# Editing a minibinder against a bacterial nucleotidyltransferase family protein

The target is a bacterial nucleotidyltransferase family protein: MNATPLLSSLLAALAEARLEAVLIGNAAAALHGAPVTTIDFDFMFRDTPTNLRKLKAVAQALRSVVLRPYYPMSKLYRMVNDDTGLQADFMPVIHGVRSFEGLKRRATTAVVGGRSVLVATLEDIIKSKKAAGRERDQSRDPDPGTDATGNPHALTRRVADPWRHGRV

The starting binder has 70 residues: PDLEELLARMRGAVRRQFKRIVERLALEVRRSADDPNEFYVRLPGSPKWGPVELDPEDPEGSVFVDLYDP

Here is the predicted structure of the unmutated complex.
Amino acid sequence: MNATPLLSSLLAALAEARLEAVLIGNAAAALHGAPVTTIDFDFMFRDTPTNLRKLKAVAQALRSVVLRPYYPMSKLYRMVNDDTGLQADFMPVIHGVRSFEGLKRRATTAVVGGRSVLVATLEDIIKSKKAAGRERDQSRDPDPGTDATGNPHALTRRVADPWRHGRV
Amino acid sequence: PDLEELLARMRGAVRRQFKRIVERLALEVRRSADDPNEFYVRLPGSPKWGPVELDPEDPEGSVFVDLYDP
Repeated sequence: MNATPLLSSLLAALAEARLEAVLIGNAAAALHGAPVTTIDFDFMFRDTPTNLRKLKAVAQALRSVVLRPYYPMSKLYRMVNDDTGLQADFMPVIHGVRSFEGLKRRATTAVVGGRSVLVATLEDIIKSKKAAGRERDQSRDPDPGTDATGNPHALTRRVADPWRHGRV
Repeated sequence: PDLEELLARMRGAVRRQFKRIVERLALEVRRSADDPNEFYVRLPGSPKWGPVELDPEDPEGSVFVDLYDP
């Protein structure tokens, strides 16, 4: 799947709904030139009633279903359309990121397919990845089946993690 | 038959996407005994059912699904 048209369509829907979000995770790293390939998008956003209404509008525009895995323990909103290959995760809390406002203030603007997107700095991306790795190392064993193979046994994390492979 | 009743409340791309997600995750689907317009889903092995959020006036609109751990 070519990710640029898909990301461009997503960004258009975000702009139309006026939903403010910052791209993080592997897609953000790729925009900074990191040697990663991804078709999954990870955003941090403010989890407010207003933004949840906007998120619903985005999902409608993209003809998508929204999954809330680990609810109510997790605040992850996973937008999926299997026809287009869309998977976009929206998270109000991310390892190694103290606040959305801080992440946004440091973020830079990139243009993808003629659409603007706020992108986390490489420093924040790396910090988040390291914090997520430390959290996994320090956690009690949450589930023996959670690994990098893409075959999850259970959804065990309470805090959204843009470096965790998309399950569910 | 509860899945078919739930799918009948959806149309177009959202219906197709929801059906594929049910199949991919092997979701269990149940209709509320108290309200025939309410539906719930559950991951296999989960002790708790999550509601399916629909807009009955917009069957092509987005669908939200709460999923609890097994």

All structures and binding changes here are a model's predictions for each variant, not measurements.

## 1. What does F64K + L67E + D69N do?

On binder strand 4, F64 rests against target K56 and V66, and L67 makes backbone hydrogen bonds to target R68, Y70 and Y71. Loop residue D69 touches target Y70. The variant is a far poorer predicted binder, with no reliable placement. Charging two hydrophobic strand positions may disrupt the pairing, though no edit is tested alone.

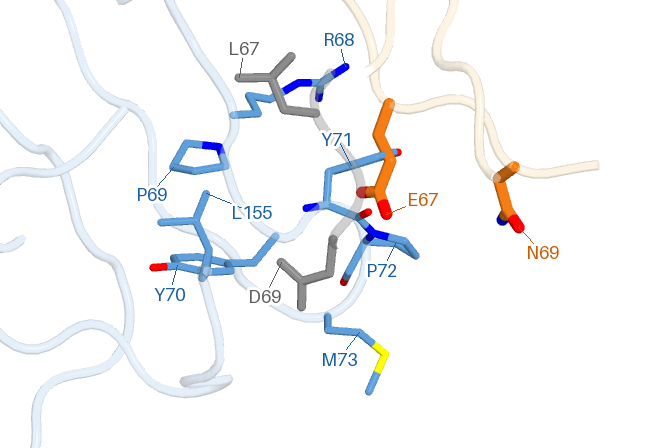
L67E and D69N overlaid on the parent pose near target R68, Y70 and Y71, with old side chains gray, new ones orange and target residues blue. These views use one predicted model apiece and draw its polar contacts as dashes; some don't hold up in repeat predictions, and the text doesn't count them.

## 2. How does Q17K + D66E fare?

Binder Q17, on helix 2, hydrogen-bonds to target N81, D83 and the D82 backbone. Binder D66 forms a salt bridge with target R68 and touches Y71. The calculation strongly disfavors the pair and finds no convincing pose. Lysine cannot both donate and accept hydrogen bonds as glutamine does, which may matter.

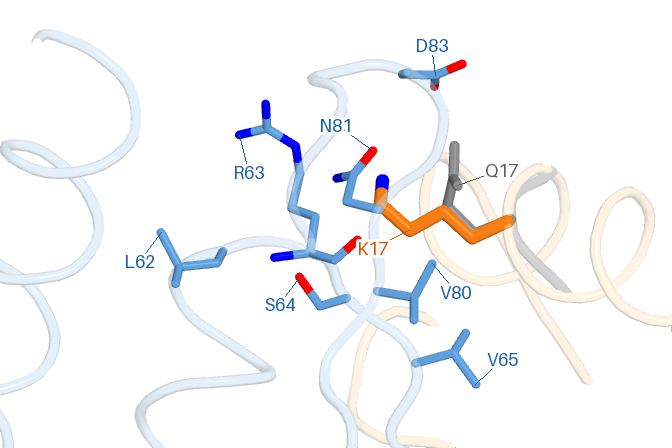
Q17K overlaid on the parent pose near target V80, N81 and D83.

## 3. What happens with Y68R?

Binder Y68, on strand 4, lies against target Y71 and P72. The edit comes out behind in the prediction. Arginine bonds to the backbone of target Y71 and S74 but sits near the like-charged target R68, and binder L67 loses a backbone bond to target Y71. Repulsion and lost ring packing probably outweigh the gains.

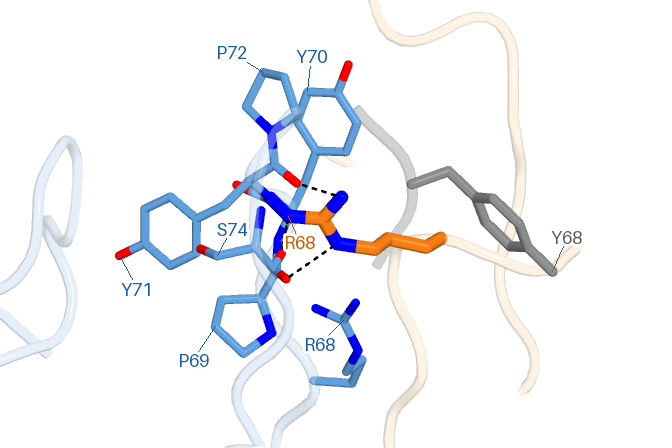
Y68R near target R68, Y71 and P72, with the old binder overlaid on the new pose.

## 4. What about Q17Y + D58P?

Binder Q17 bonds to the target's N81–D83 stretch, and loop residue D58 to target Q60. This variant is far inferior by the score and has no dependable pose. Tyrosine may be too bulky, and proline offers no hydrogen-bonding side chain; either could be responsible.

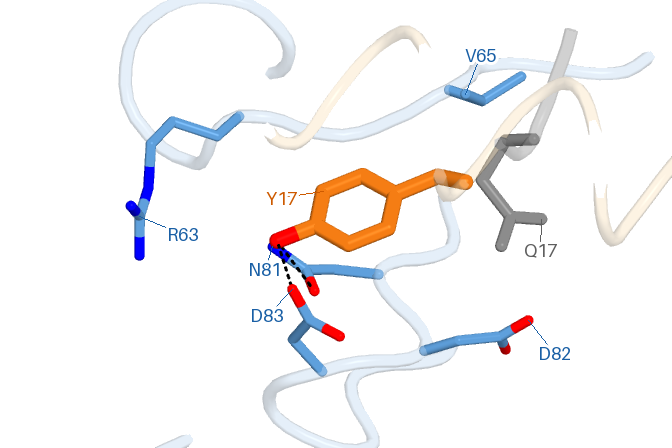
Q17Y near target N81, D82 and D83.

## 5. How does V14Q compare?

Binder V14, on helix 2, touches target R63. The edit is favored by the calculation and enters the parent sequence. Glutamine hydrogen-bonds to the backbone of target S64, so its added reach likely helps engage this loop.

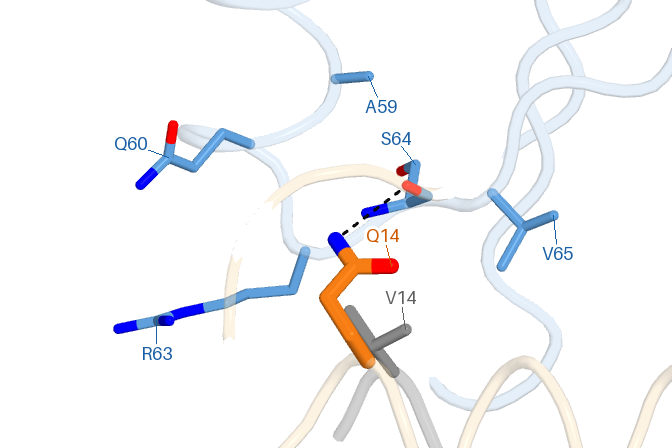
V14Q beside target R63 and S64.

## 6. What comes of E38R + S62A + V63I?

Binder E38 has no lasting target contact. Loop residue S62 bonds to the target K56 backbone and touches A59 and Q60, while binder V63 pairs with target V66 and touches V65. The variant is a better predicted binder, and all three edits carry forward. Binder A62 now rests on target K56, I63 keeps valine's contacts, and R38 makes no steady ones. Closer hydrophobic packing might help, but the contacts give no clear explanation.

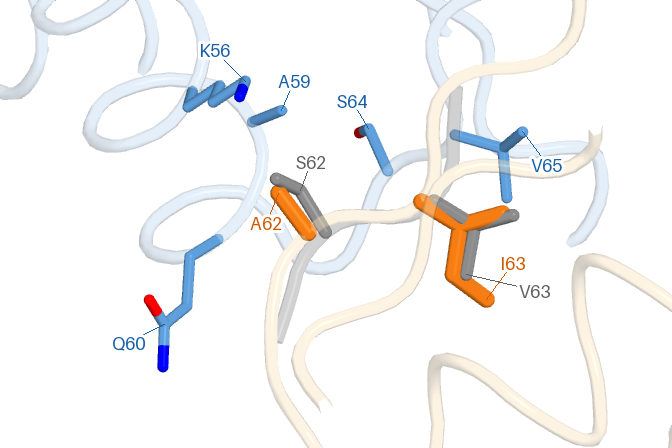
S62A and V63I near target K56, A59, Q60 and V65.

## 7. Where does Y40F + F64I land?

Binder Y40, on strand 2, makes no steady target contact; F64 touches target K56, V66 and Y77. The pair comes out ahead in the prediction and joins the parent sequence. Binder I64 trades target Y77 for R68, and binder E60 gains a backbone bond to target Q60. Isoleucine's preference for strands may contribute, though F40, still without target contacts, could matter too.

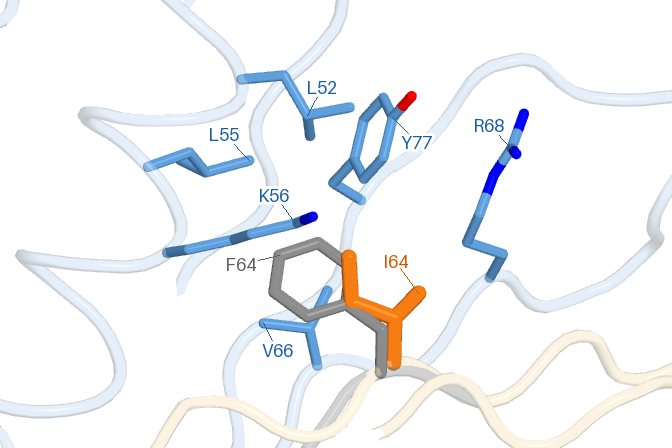
F64I among target K56, V66, R68 and Y77.

## 8. What does Q17L + A62M do?

Binder Q17 holds its bonds to target N81–D83, and A62 touches target K56. These edits are computed to be highly unfavorable, leaving no trustworthy pose. Leucine cannot make those side-chain bonds, and methionine may crowd the target helix.

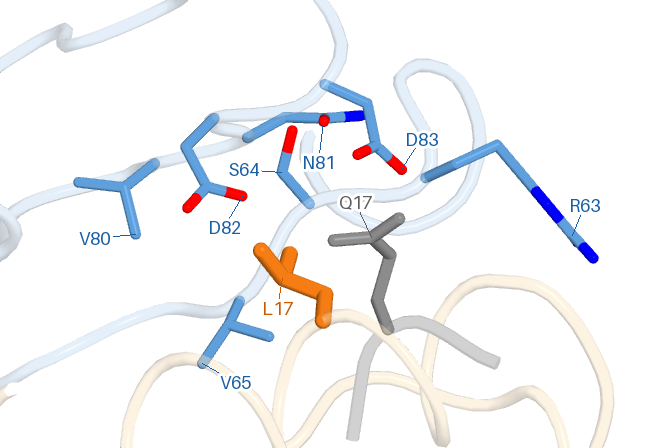
Q17L near target N81, D82 and D83.

## 9. And A62V alone?

Binder A62 sits in a loop against target K56. The prediction is essentially unchanged, so alanine stays. Valine touches target A59 and Q60 and makes a backbone bond to Q60, while binder D58 loses its bond there. The exchanges may cancel.

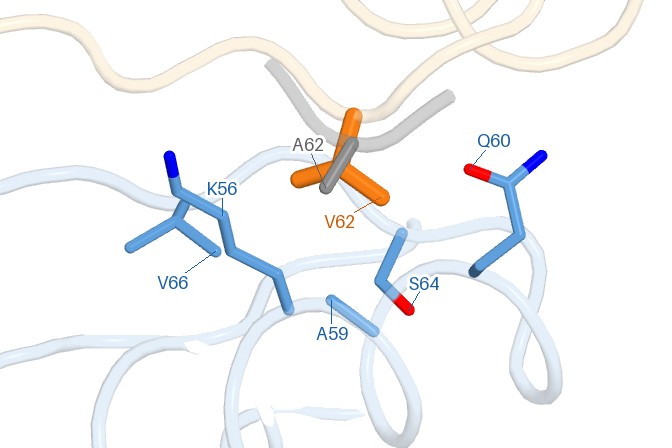
A62V near target K56, A59 and Q60.

## 10. How does Q14M + I21V + E57D fare?

Binder Q14 bonds to the target S64 backbone, helix residue I21 covers target V65 and V80, and E57 has no persistent contact. The variant is about level by the score and is not kept. Binder M14 lies along target R63 and S64, while V21 retains only target V65. Methionine's packing may replace the lost hydrogen bond.

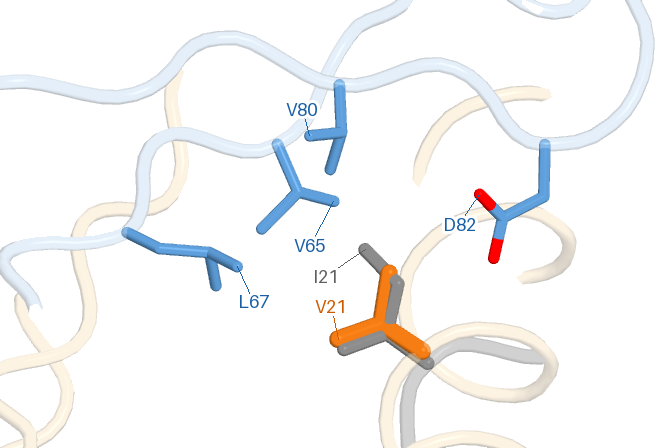
I21V near target V65, L67 and V80.

## 11. What happens with Q17R + I21A?

On binder helix 2, Q17 bonds to target N81–D83 and I21 covers target V65 and V80. The pair falls far behind in the prediction, without a credible pose. Alanine may leave the hydrophobic patch bare. Q17 has now been replaced in four heavily disfavored variants, suggesting it matters, although each carries a second edit.

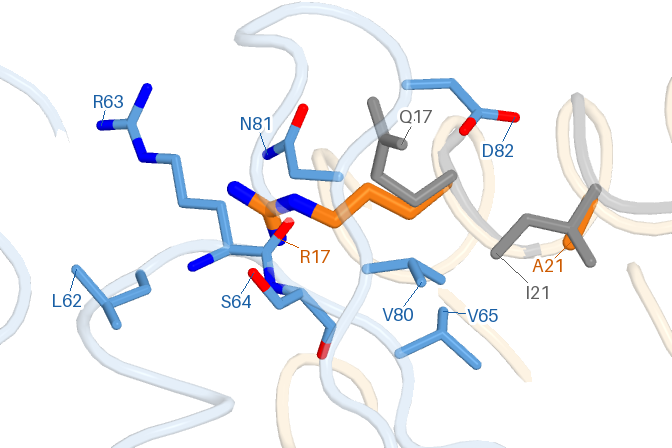
Q17R and I21A overlaid on the parent pose near target V65, V80 and N81.

## 12. What about R24Y + D66E?

Binder R24, on helix 2, forms a salt bridge with target D82, and binder D66 touches target Y71. The result is a poorer predicted binder. Binder E66 gains a salt bridge to target R68, but Y24 has no steady contact, and binder R20 loses packing against target D82 and D83. Weakened pairing with this acidic loop is a plausible cause.

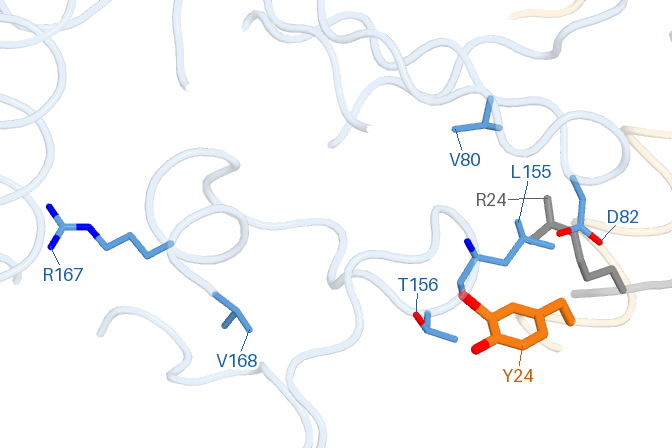
R24Y near target V80 and D82.

## 13. How does L25Y compare?

Binder L25, on helix 2, only grazes target L67. The edit is disfavored by the calculation. Tyrosine packs against target W163 and bonds to its backbone, but contact between binder L67 and target L67 disappears. The larger ring may disturb the neighboring strand's fit.

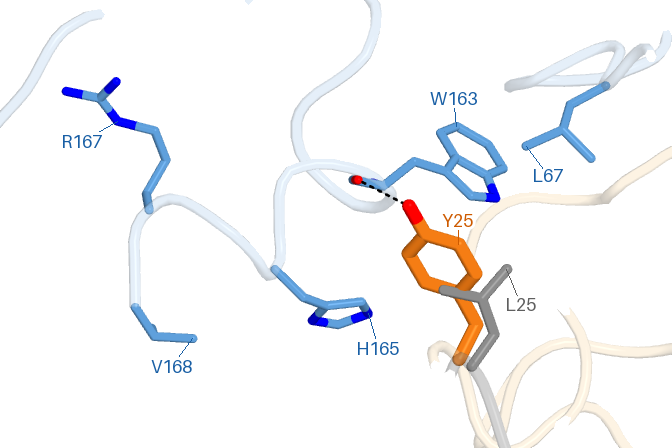
L25Y near target L67, W163 and V168.

## 14. What comes of Q14M + I21V + E60D?

Binder Q14 bonds to the target S64 backbone, I21 touches target V65 and V80, and E60 makes a backbone bond to target Q60. The calculation shows no real difference, and the parent sequence stands. Binder M14 again lies on target R63 and S64, and V21 touches target V65 and L67. Binder D60 keeps the backbone bond, which probably depends little on side-chain length.

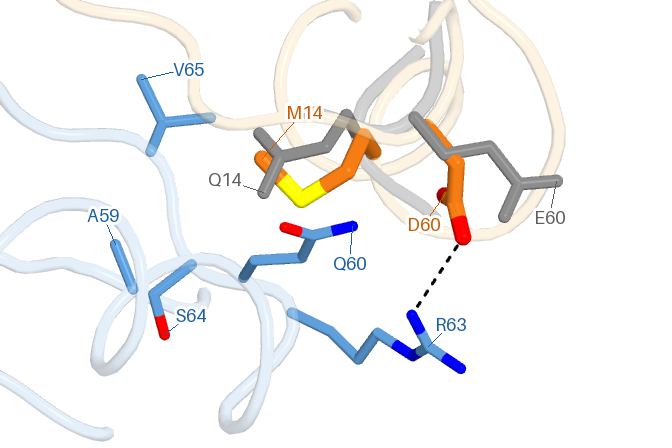
Q14M and E60D near target Q60, R63 and S64.

## 15. Where does P47D + D69P land?

Both sit in binder loops: P47 has no lasting target contact, and D69 touches target Y70. The variant is superior by the score and becomes the parent sequence. Binder P69 still touches target Y70, and D47 has no steady partner. Proline might stiffen the strand's end, but the contacts do not explain the gain.

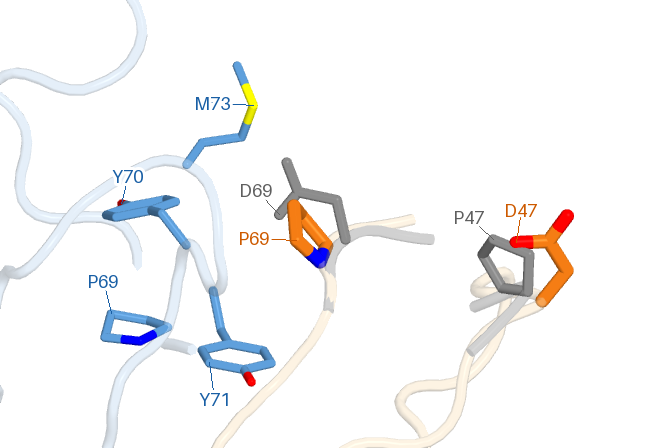
D69P and P47D, with target Y70 and Y71 drawn.

## 16. What does I21L + L67F do?

Binder I21 covers target V65 and V80. Binder L67 packs against target L67 and P69, with backbone bonds to target R68 and Y71. The pair is computed to be unfavorable. Binder L21 touches only target L67, F67 loses target P69 and Y71, and the salt bridge from binder E53 to target K56 disappears. The altered shapes probably loosen the strand's end.

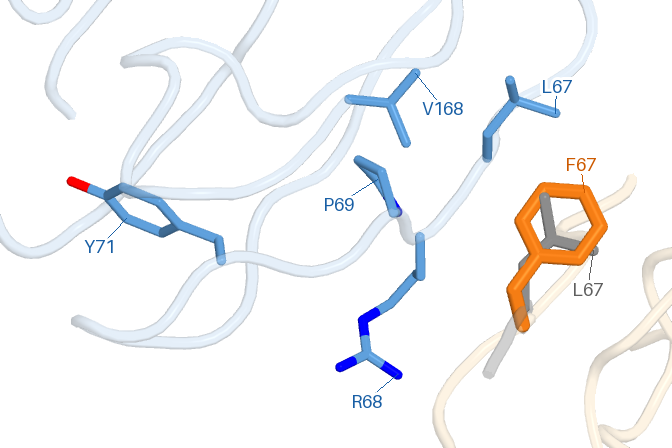
L67F near target L67, P69 and Y71.

## Which design ranks highest overall?

Variant 15 does, and it is a far better predicted binder than the start. It carries V14Q + E38R + Y40F + P47D + S62A + V63I + F64I + D69P.

Its sequence is: PDLEELLARMRGAQRRQFKRIVERLALEVRRSADDPNRFFVRLPGSDKWGPVELDPEDPEGAIIVDLYPP

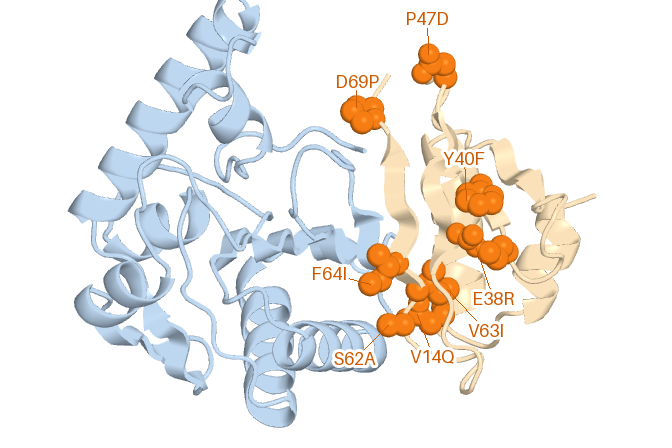
The final complex, with the target pale blue, the binder pale orange and side chains that differ from the start as orange spheres.

## What does this target want from a binder?

The predictions favor a binder strand, residues 63–67, pairing backbone to backbone with target V66, R68 and Y71. Isoleucine suits binder positions 63 and 64, leucine 67, and an aromatic ring 68, against target Y71 and P72. Proline fits at 69, and alanine or valine at 62. Binder E53 and D66 complement target K56 and R68.

On helix 2, they favor Q17 bonding to target N81–D83, with R20 and R24 facing the two aspartates. Position 14 takes glutamine or, in combination, methionine, while 21 takes isoleucine or valine against target V65.

They disfavor arginine at binder position 68 and tyrosine at 25. Replacing Q17 or R24 and putting charges at 64 and 67 also look risky, though that evidence comes only from combined edits.